# Reading a Nanobody Interface, One Substitution at a Time

The target is a MerR family transcriptional regulator from Deinococcus, possibly one domain of it; proteins of this family are bacterial regulators that bind DNA.

Target sequence: MTGTSLQTAPDAGIYSIREVAQQLGVSAHTLRYYEREGLLSVPRADSLQRRYGAREVELLRFLLALRGTGMPIALMRRYMELAHAGESTVTERRALLTEHQRAVTAQISALQADLDAIGRKITLYDRMSGQSMQESRIKGVN

The binder is a nanobody, numbered sequentially along its chain rather than by an antibody scheme.

Starting design: QVQLQESGGGLVQPGGSLRLSCAASGTDLSKSETGWYRQAPGKERELVASINPRGAPLYAESVEGRFTISRDNVKNTLYLQMNSLKPEDTAMYYCRDDGSDSWGQGTQVTVSS

In silico complex, binder last:
């Protein structure tokens, strides 16, 4: 067949929207939303079906990380606009991500402090449970 | 069997507030992306807000700053606090759980003077 495509094996990284959704643990609704918001441009086959390549999947992993750390969609869109403009925007893109990193780091620090407080309470209760019947009361651990 | 039961819709004046709730059973909302979508007559269902397992929200630009999504993992319930409501927010609002690929039945929100 002169028109026979040497169809790539699955490891060539061409996926349907459903396959990408399953691989990344999101719904196809979320992927369509990202495309509608201009966060991702997904090539279409002659049948107009979306064709996600390795580049699109890796970009989606990064976008999901940005979302997972709380970046608002408008800021994600601005980042992608700058990235599409190419090398001339590298400094602005770095600054945008650096600002976000600072905000996320502050959130992590606050959560770690809260977790430490919880951990201290759990440790106290472990000692009370391990000694509650006899030891802590008998030994006068007060 | 998965069930998502929305409540809290109603009629409010522009500038008013509503709080939507989605009580889930048969699925754990904390394990997947969950969210609120809305559909106005003659329009496609669109994302309003979603929240991932870590608790990170995502808002449609049209509602950012006015709406707040949250999840109570103990009650297995998803919330949408809607402030500064506008007539264009009028729609049927649906709860969705990506993990179970499930939708609620919807609750109507109508913003009119």

The site on the target is mostly helical. His29, Tyr33, Arg67, Gly68, Ile73, Ala74 and Arg77 lie in helices, with Ser27 in a loop beside them, so the surface mixes positive charge, aromatic rings and a greasy patch. In the starting model, the binder's Glu33 forms a salt bridge with the target's Arg67, and its Glu61 forms another with Arg77. Every structure here is computed, and each change in binding is a structure prediction model's judgment of the interface, not a measurement.

The starting design is the first incumbent. Each mutant is compared with the incumbent of the moment, and replaces it only by scoring higher.

## 1. Y59F + D98Q

Problem: Two binder loops change together. Tyr59, in CDR2, lightly touches the target's Tyr33 and Ile73; phenylalanine removes its hydroxyl. Asp98, in CDR3, hydrogen-bonds to the target's Ser27 and rests against it; glutamine is longer and uncharged. Can the interface spare both the hydroxyl and the charge?

Solution: The mutant is predicted to impair binding, and the incumbent stays. The model gives no trustworthy placement for either new side chain. Losing the negative charge beside Ser27 may matter, but the pair cannot be separated.

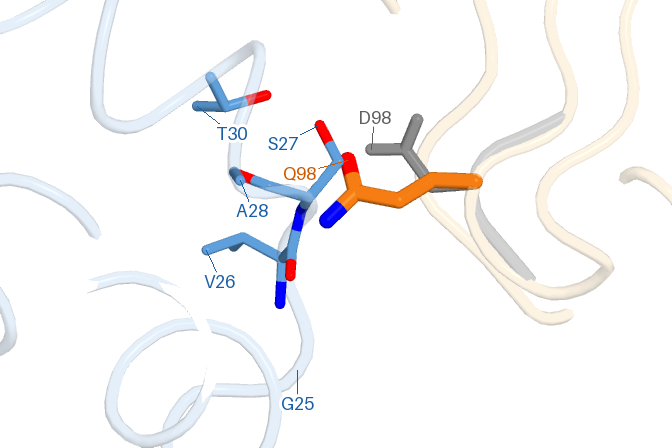
D98Q laid onto the earlier design's pose, with the old side chain in gray, the new one in orange, and the target's Gly25, Val26, Ser27, Ala28 and Thr30 in blue. Here and below, any dashes link polar atoms that lie close in one sampled model; only those that persist from model to model count as bonds in the text.

## 2. S50A + L58V

Problem: Both substitutions trim CDR2. Ser50 hydrogen-bonds to the target's Arg67, which alanine's side chain cannot do. Leu58 rests against Arg67 and Ile73, and valine is a shorter greasy residue. Does a slimmer loop still hold?

Solution: This mutant scores below the incumbent, which is retained. Neither new residue can be placed reliably. A likely reason is the lost polar partner for Arg67, though the trimmed leucine may contribute as much.

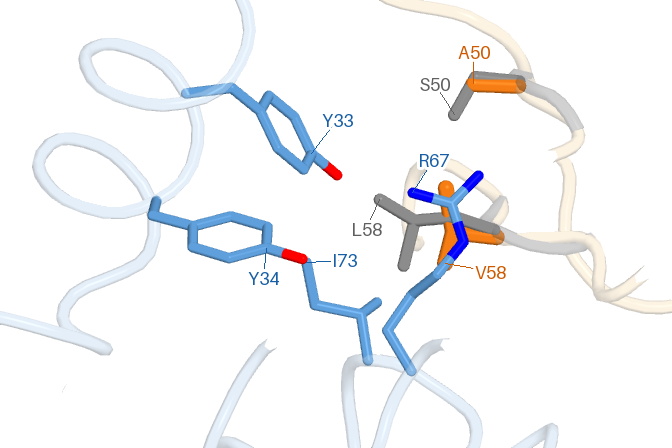
L58V and S50A laid onto the earlier design's pose, with the target's Tyr33, Tyr34, Arg67 and Ile73.

## 3. N52Y + L58R

Problem: CDR2 now gains bulk and charge. Asn52 only grazes the target's Arg67 and Gly68, and tyrosine is much larger. Leu58 again starts against Arg67 and Ile73, and arginine brings a positive charge. What happens when that charge arrives here?

Solution: Binding is predicted to weaken, so the incumbent stands. The model offers no dependable contacts for Tyr52 or Arg58. The plainest inference is repulsion between the binder's new arginine and the target's Arg67, with Tyr52's share unknown.

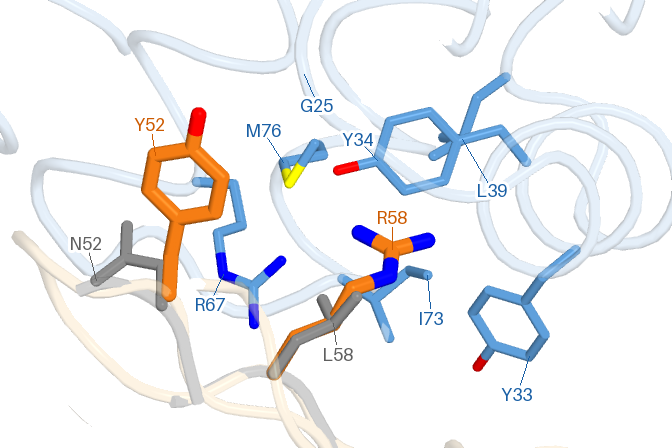
L58R and N52Y laid onto the earlier design's pose, with the target's Gly25, Tyr33, Tyr34, Leu39, Arg67, Ile73 and Met76.

## 4. I51V + R96L

Problem: Ile51, in CDR2, makes slight contact with the target's Arg67, and valine is a modest trim. Arg96, in CDR3, lies against the target's His29; leucine keeps some bulk but drops the charge. Is a greasy side chain enough beside His29?

Solution: The mutant scores below the incumbent and is set aside. Both new side chains lack a reliable modelled position. Leucine may be a poorer neighbor for a polar, aromatic histidine, but the accompanying valine leaves this unproven.

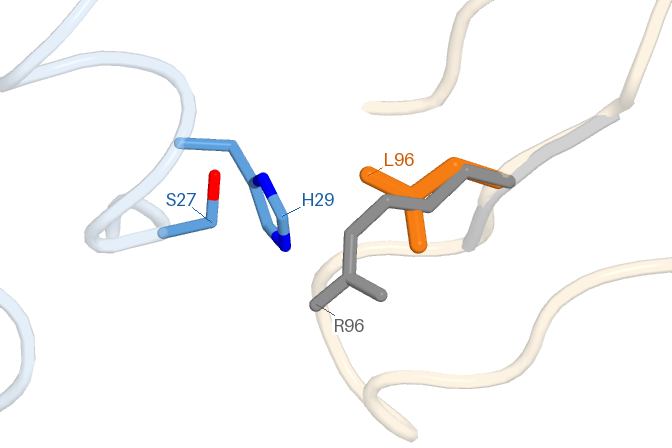
R96L laid onto the earlier design's pose, with the target's Ser27 and His29.

## 5. L58Y

Problem: Here Leu58 changes alone. It sits in CDR2 against the target's Arg67 and Ile73, and tyrosine offers a broad aromatic ring with a hydroxyl. Would a larger surface grip the patch better?

Solution: It is predicted to impair binding, and the incumbent is unchanged. The model is unsure where Tyr58 goes. Since nothing else changes, the drop belongs to this substitution; the ring is probably too large for the space leucine fills.

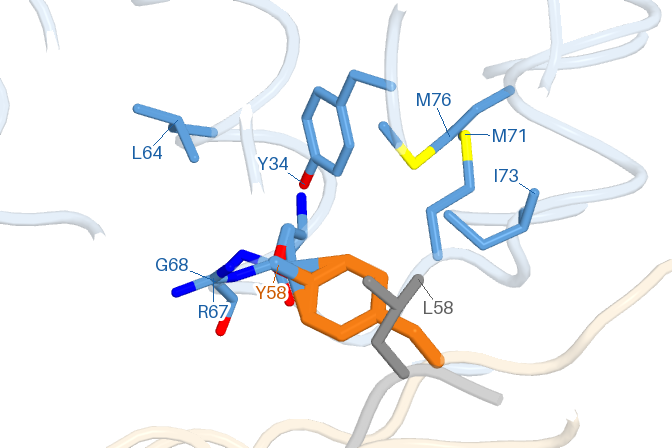
L58Y, with the target's Tyr34, Leu64, Arg67, Gly68, Met71, Ile73 and Met76.

## 6. A56W

Problem: Ala56, in CDR2, uses its backbone to hydrogen-bond to the target's Arg67, while its small side chain rests against Gly68. Tryptophan is the largest side chain available. Is there room for it?

Solution: This mutant also falls below the incumbent, which carries on. No firm placement emerges for Trp56. Sheer size is the likely trouble, because alanine sits close to the target here.

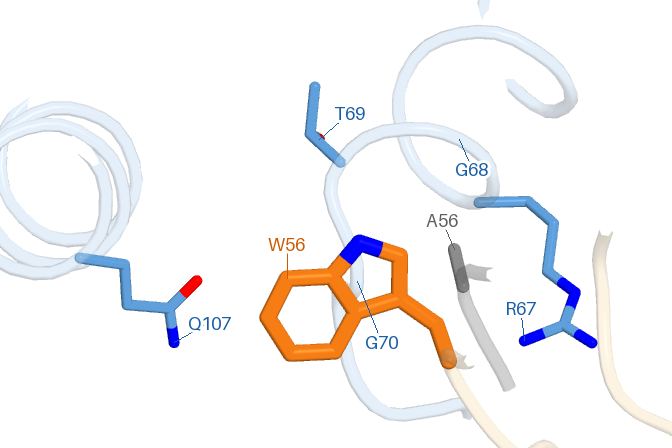
A56W, with the target's Arg67, Gly68, Thr69, Gly70 and Gln107.

## 7. S50P + Y59N

Problem: Ser50 holds the target's Arg67 through a hydrogen bond, which proline's side chain cannot supply. Tyr59 brushes Tyr33 and Ile73, and asparagine is smaller and more polar. Can CDR2 afford to give up a polar contact and a ring at once?

Solution: The pair is predicted to improve binding and becomes the new incumbent. Pro50 now rests against the target's Tyr33, while Asn59 lightly reaches Tyr33, Glu37, Ile73 and Arg77. Elsewhere, the binder's Glu46 gains a salt bridge with Arg36, the backbone of Leu47 hydrogen-bonds to Arg36, and Arg54's side chain hydrogen-bonds to the backbone of Gly68. Ala56 and Asp98 lose their packing against Gly68 and Ser27. The added polar contacts may explain the gain, but neither substitution can claim it.

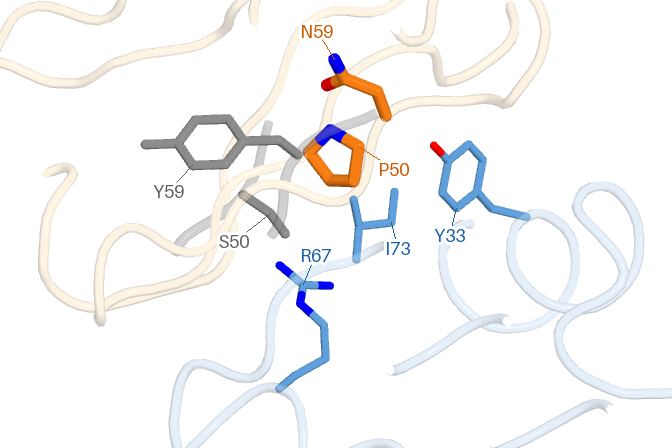
S50P and Y59N, with the target's Tyr33, Arg67 and Ile73.

## 8. R54Y + L58R

Problem: In the new incumbent, Arg54's side chain hydrogen-bonds to the backbone of the target's Gly68. Leu58 is more deeply engaged than before, touching Tyr33, Tyr34, Arg67, Ile73 and Met76, with a backbone hydrogen bond to Tyr33. The mutant removes one arginine and creates another. Does moving the charge help?

Solution: It scores far below the incumbent, which remains. Neither new side chain has a believable position. A positive charge at 58 again faces the target's Arg67, so repulsion is a fair inference, although the loss of Arg54 may add to the damage.

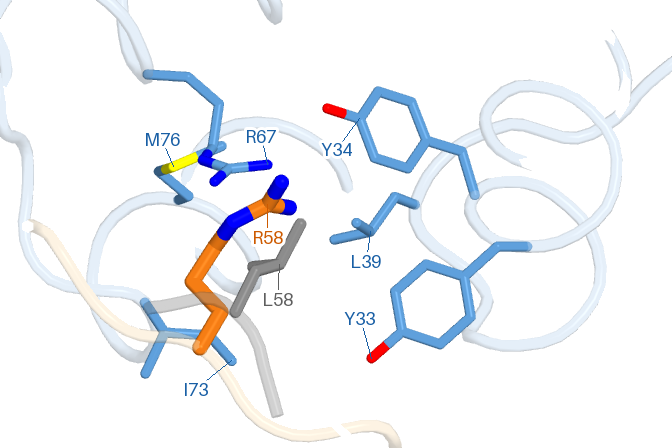
L58R laid onto the earlier design's pose, with the target's Tyr33, Tyr34, Leu39, Arg67, Ile73 and Met76.

## 9. P50L + N52L

Problem: Pro50 rests against the target's Tyr33, and Asn52 skims Arg67 and Gly68. Both become leucine, making this stretch of CDR2 greasier. Does it pay to add oil here?

Solution: Binding is predicted to suffer badly, and the incumbent holds its place. The model cannot settle either leucine. Two flexible greasy side chains probably suit the neighborhood of a charged arginine poorly, but which one costs more is unknown.

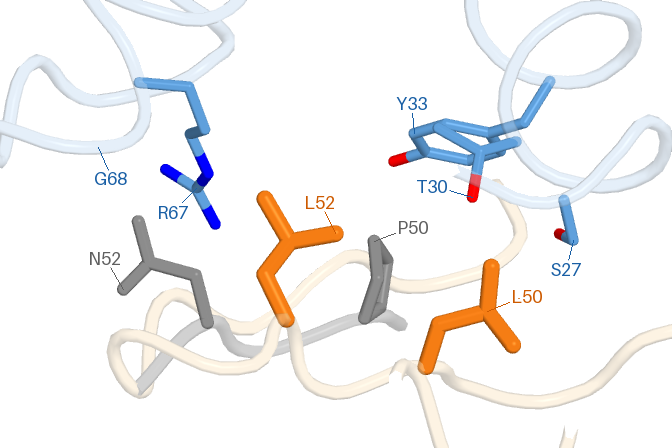
N52L and P50L, with the target's Ser27, Thr30, Tyr33, Arg67 and Gly68.

## 10. E33I + P50F

Problem: Glu33, in CDR1, forms the salt bridge with the target's Arg67, and isoleucine has no charge to offer. Pro50 touches Tyr33, and phenylalanine could present a ring to that tyrosine. Can aromatic surface pay for a lost salt bridge?

Solution: The mutant lands far below the incumbent and is dropped. Neither replacement is placed with confidence. The simplest inference is that Arg67 misses its negative partner, though Phe50 may also be at fault.

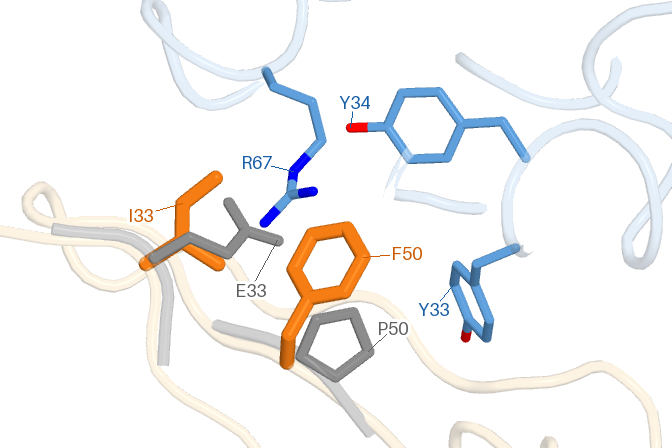
E33I and P50F laid onto the earlier design's pose, with the target's Tyr33, Tyr34 and Arg67.

## 11. E33Y + N59D

Problem: Glu33 again gives up its salt bridge to the target's Arg67, this time for tyrosine, which is polar but uncharged. Meanwhile Asn59, lightly touching Tyr33, Glu37, Ile73 and Arg77, becomes aspartate. Can a negative charge be moved from CDR1 to CDR2?

Solution: A large predicted loss follows, so the incumbent stays. The new contacts cannot be read with any certainty. Losing the charge opposite Arg67 is again a plausible cause, with Asp59 as an unresolved second suspect.

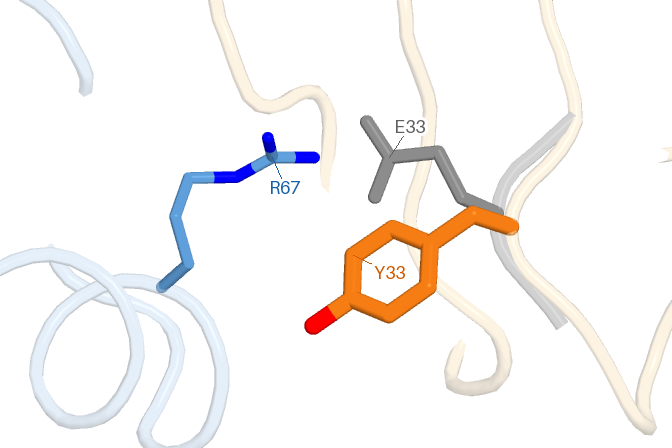
E33Y laid onto the earlier design's pose, with the target's Arg67.

## 12. P50S + R96Y

Problem: Pro50, resting against the target's Tyr33, reverts to the serine of the starting design, while Asn59 remains. In CDR3, Arg96 lies against His29 and becomes tyrosine. What do a small hydroxyl and an aromatic ring do together?

Solution: The mutant scores far above the incumbent and takes its place. Ser50 hydrogen-bonds to the target's Arg67, and Tyr96 rests against His29. The whole pose shifts: Glu33 now also meets Val26 and hydrogen-bonds to both the backbone and side chain of Ser27. The contacts that Glu46 and Leu47 made with Arg36, and Arg54 with Gly68, disappear. Better polar matching around Arg67 and Ser27 may be the reason, but the two substitutions are not separated.

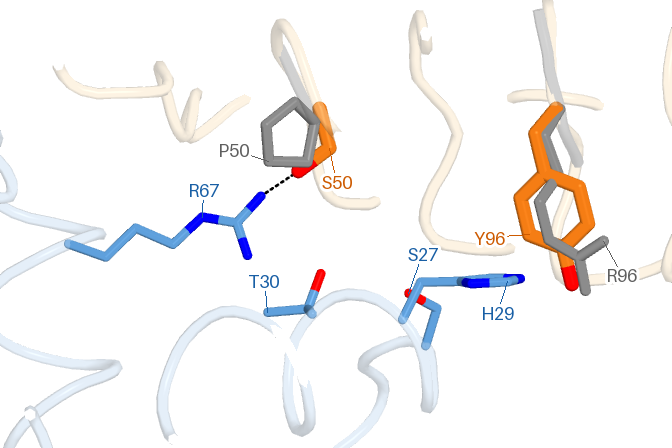
P50S and R96Y, with the old binder laid onto the new pose and the target's Ser27, His29, Thr30 and Arg67.

## 13. L58S + D98M

Problem: Leu58 now rests against the target's Tyr34, Arg67 and Ile73, and serine is small and polar. Asp98 lies against Ser27, and methionine is longer and greasy. What if the greasy and polar positions trade character?

Solution: The mutant scores far below the incumbent, which survives. The pose is different: Ser58 touches Pro72 and Ile73 and its side chain hydrogen-bonds to the backbone of Ile73, while Met98 lies against His29, Thr30 and Tyr33. New contacts are plentiful, yet they do not compensate; the character of both positions may be mismatched to the surface.

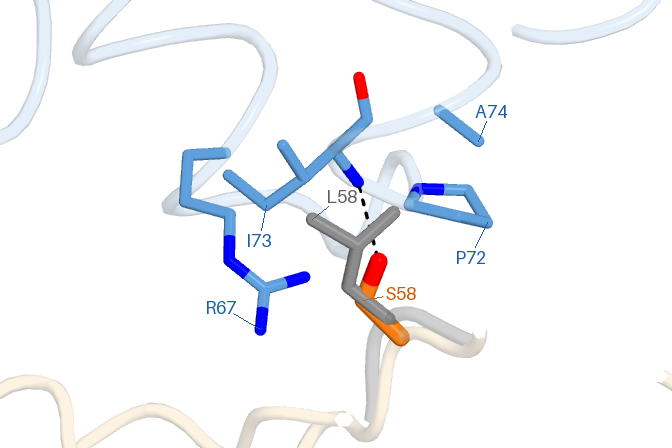
L58S, with the old binder laid onto the new pose and the target's Arg67, Pro72, Ile73 and Ala74.

## 14. P57V

Problem: Pro57, in CDR2, hydrogen-bonds through its backbone to the target's Arg67. Valine has a backbone too, so the contact could survive. Is the side chain therefore free to change?

Solution: Binding is predicted to be much weaker, and the incumbent remains. Val57 does keep the backbone hydrogen bond. The visible loss is elsewhere, where the binder's Glu64 no longer touches Pro72. That seems small for so large a drop, and the contacts do not fully explain it.

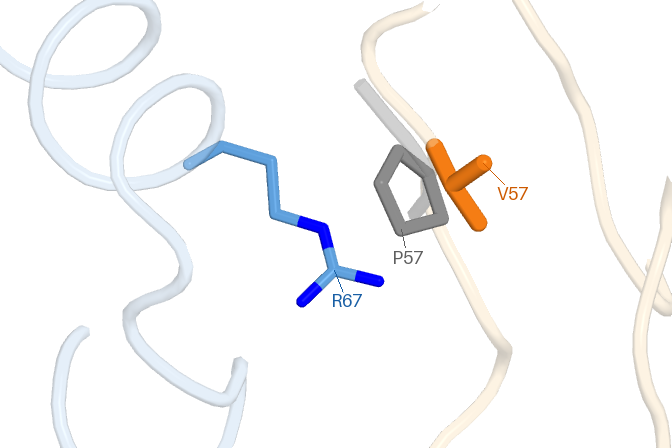
P57V, with the target's Arg67.

## 15. L58V + D98E

Problem: Both substitutions look conservative. Leu58, against Tyr34, Arg67 and Ile73, becomes the shorter valine; Asp98, against Ser27, becomes glutamate, with the same charge on a longer chain. Is keeping the chemical class enough?

Solution: Apparently not: the mutant scores far below the incumbent. Neither side chain receives a secure position. Fit may matter as much as chemical class, although the two changes cannot be told apart.

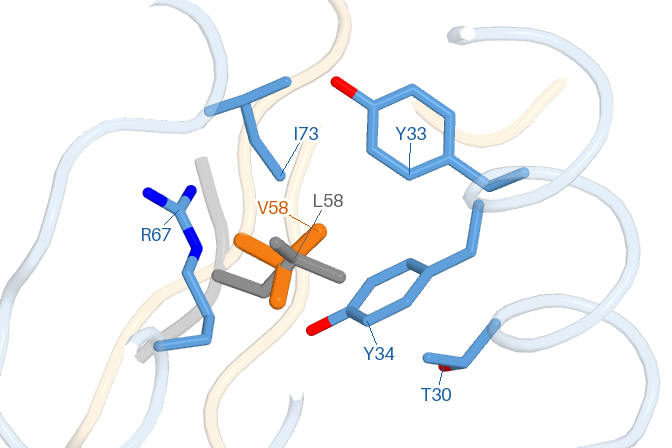
L58V, with the target's Thr30, Tyr33, Tyr34, Arg67 and Ile73.

## 16. N59W

Problem: Asn59 makes only faint contact with the target's Tyr33 and Ile73. Tryptophan could cover far more surface. Should a weakly engaged position be filled?

Solution: The prediction is a steep loss, leaving the incumbent in charge. Trp59 does gain contact, resting against Arg67 and hydrogen-bonding to it through its backbone, while Leu58 loses its touch on Ile73. The contact list alone does not account for the result; tryptophan's bulk may strain the loop.

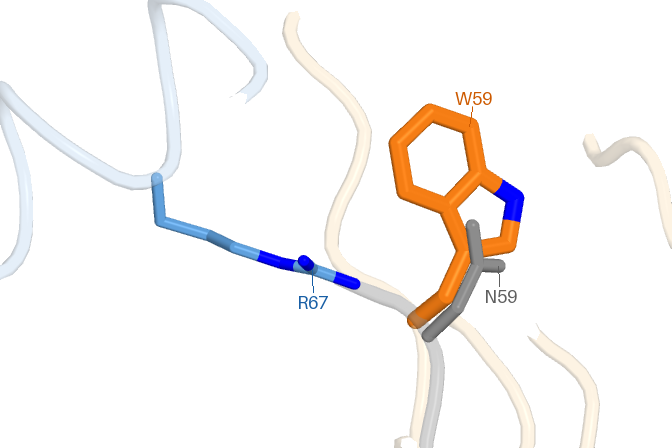
N59W, with the target's Arg67.

## 17. N52T

Problem: Asn52, in CDR2, just grazes the target's Arg67. Threonine is similar in size, still polar, and carries a methyl group in place of the amide. Can so quiet a position matter?

Solution: The substitution is predicted to improve binding, and it becomes the incumbent. Thr52 still only grazes Arg67. Glu61 gains contact with Ile73 while Leu58 loses its own, a near-even exchange that leaves the improvement largely unexplained.

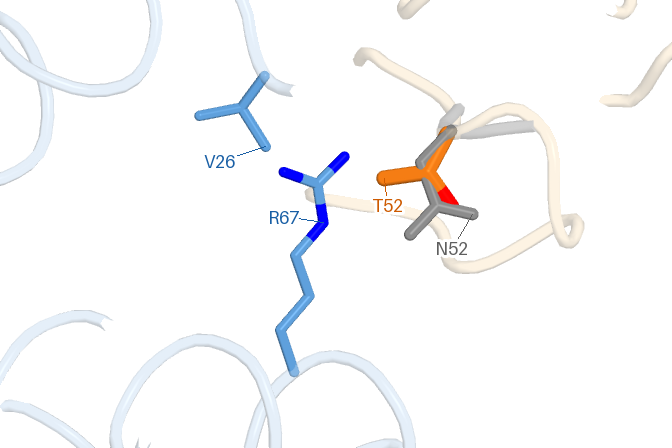
N52T, with the target's Val26 and Arg67.

## The final design

The best design overall is the N52T mutant, which differs from the starting design by N52T + Y59N + R96Y. It scores far above the start, and its modelled interface is moderately confident.

Final design: QVQLQESGGGLVQPGGSLRLSCAASGTDLSKSETGWYRQAPGKERELVASITPRGAPLNAESVEGRFTISRDNVKNTLYLQMNSLKPEDTAMYYCYDDGSDSWGQGTQVTVSS

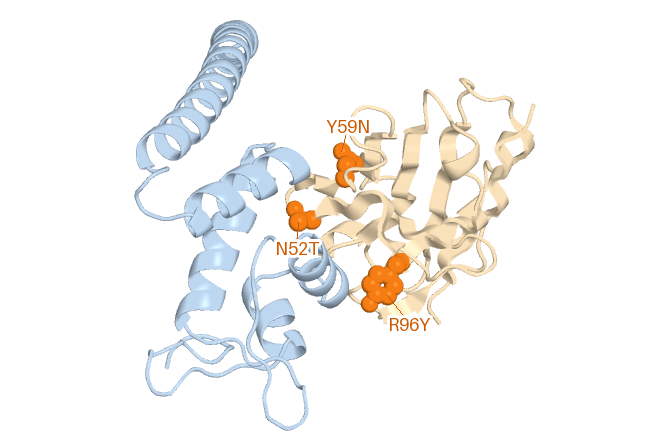
The whole final complex, with the target in pale blue, the binder in pale orange, and the side chains that differ from the start as orange spheres.

## What this target wants from a binder

The predictions favor a binder organized around the target's Arg67. Glu33 supplies the negative charge, Ser50 a side-chain hydrogen bond, and Ala56 and Pro57 backbone hydrogen bonds. Both replacements of Glu33 score far lower, though each has a partner change. At 50, serine serves best in the final setting; proline helps once alongside Y59N, while alanine, leucine and phenylalanine all appear in losing pairs.

Position 58 favors leucine, a mid-sized greasy side chain near Tyr34 and Arg67. Tyrosine fails there on its own; valine, serine and arginine fail in company. A positive charge so near Arg67 is best avoided.

Around it, CDR2 favors restraint. Tryptophan loses at both 56 and 59 when tested alone, so bulk is a poor bet there. Proline is preferred to valine at 57, and threonine to asparagine at 52, for reasons the contacts leave open.

In CDR3, keeping Asp98 near Ser27 is the safer choice, since glutamine, methionine and glutamate all sit in losing pairs. An aromatic tyrosine at 96 suits His29 in the best design, but its gain arrives with P50S. Finally, Glu61 pairs with the target's Arg77 despite lying near Glu37; it is never varied, so its importance is a reasonable expectation rather than a tested lesson.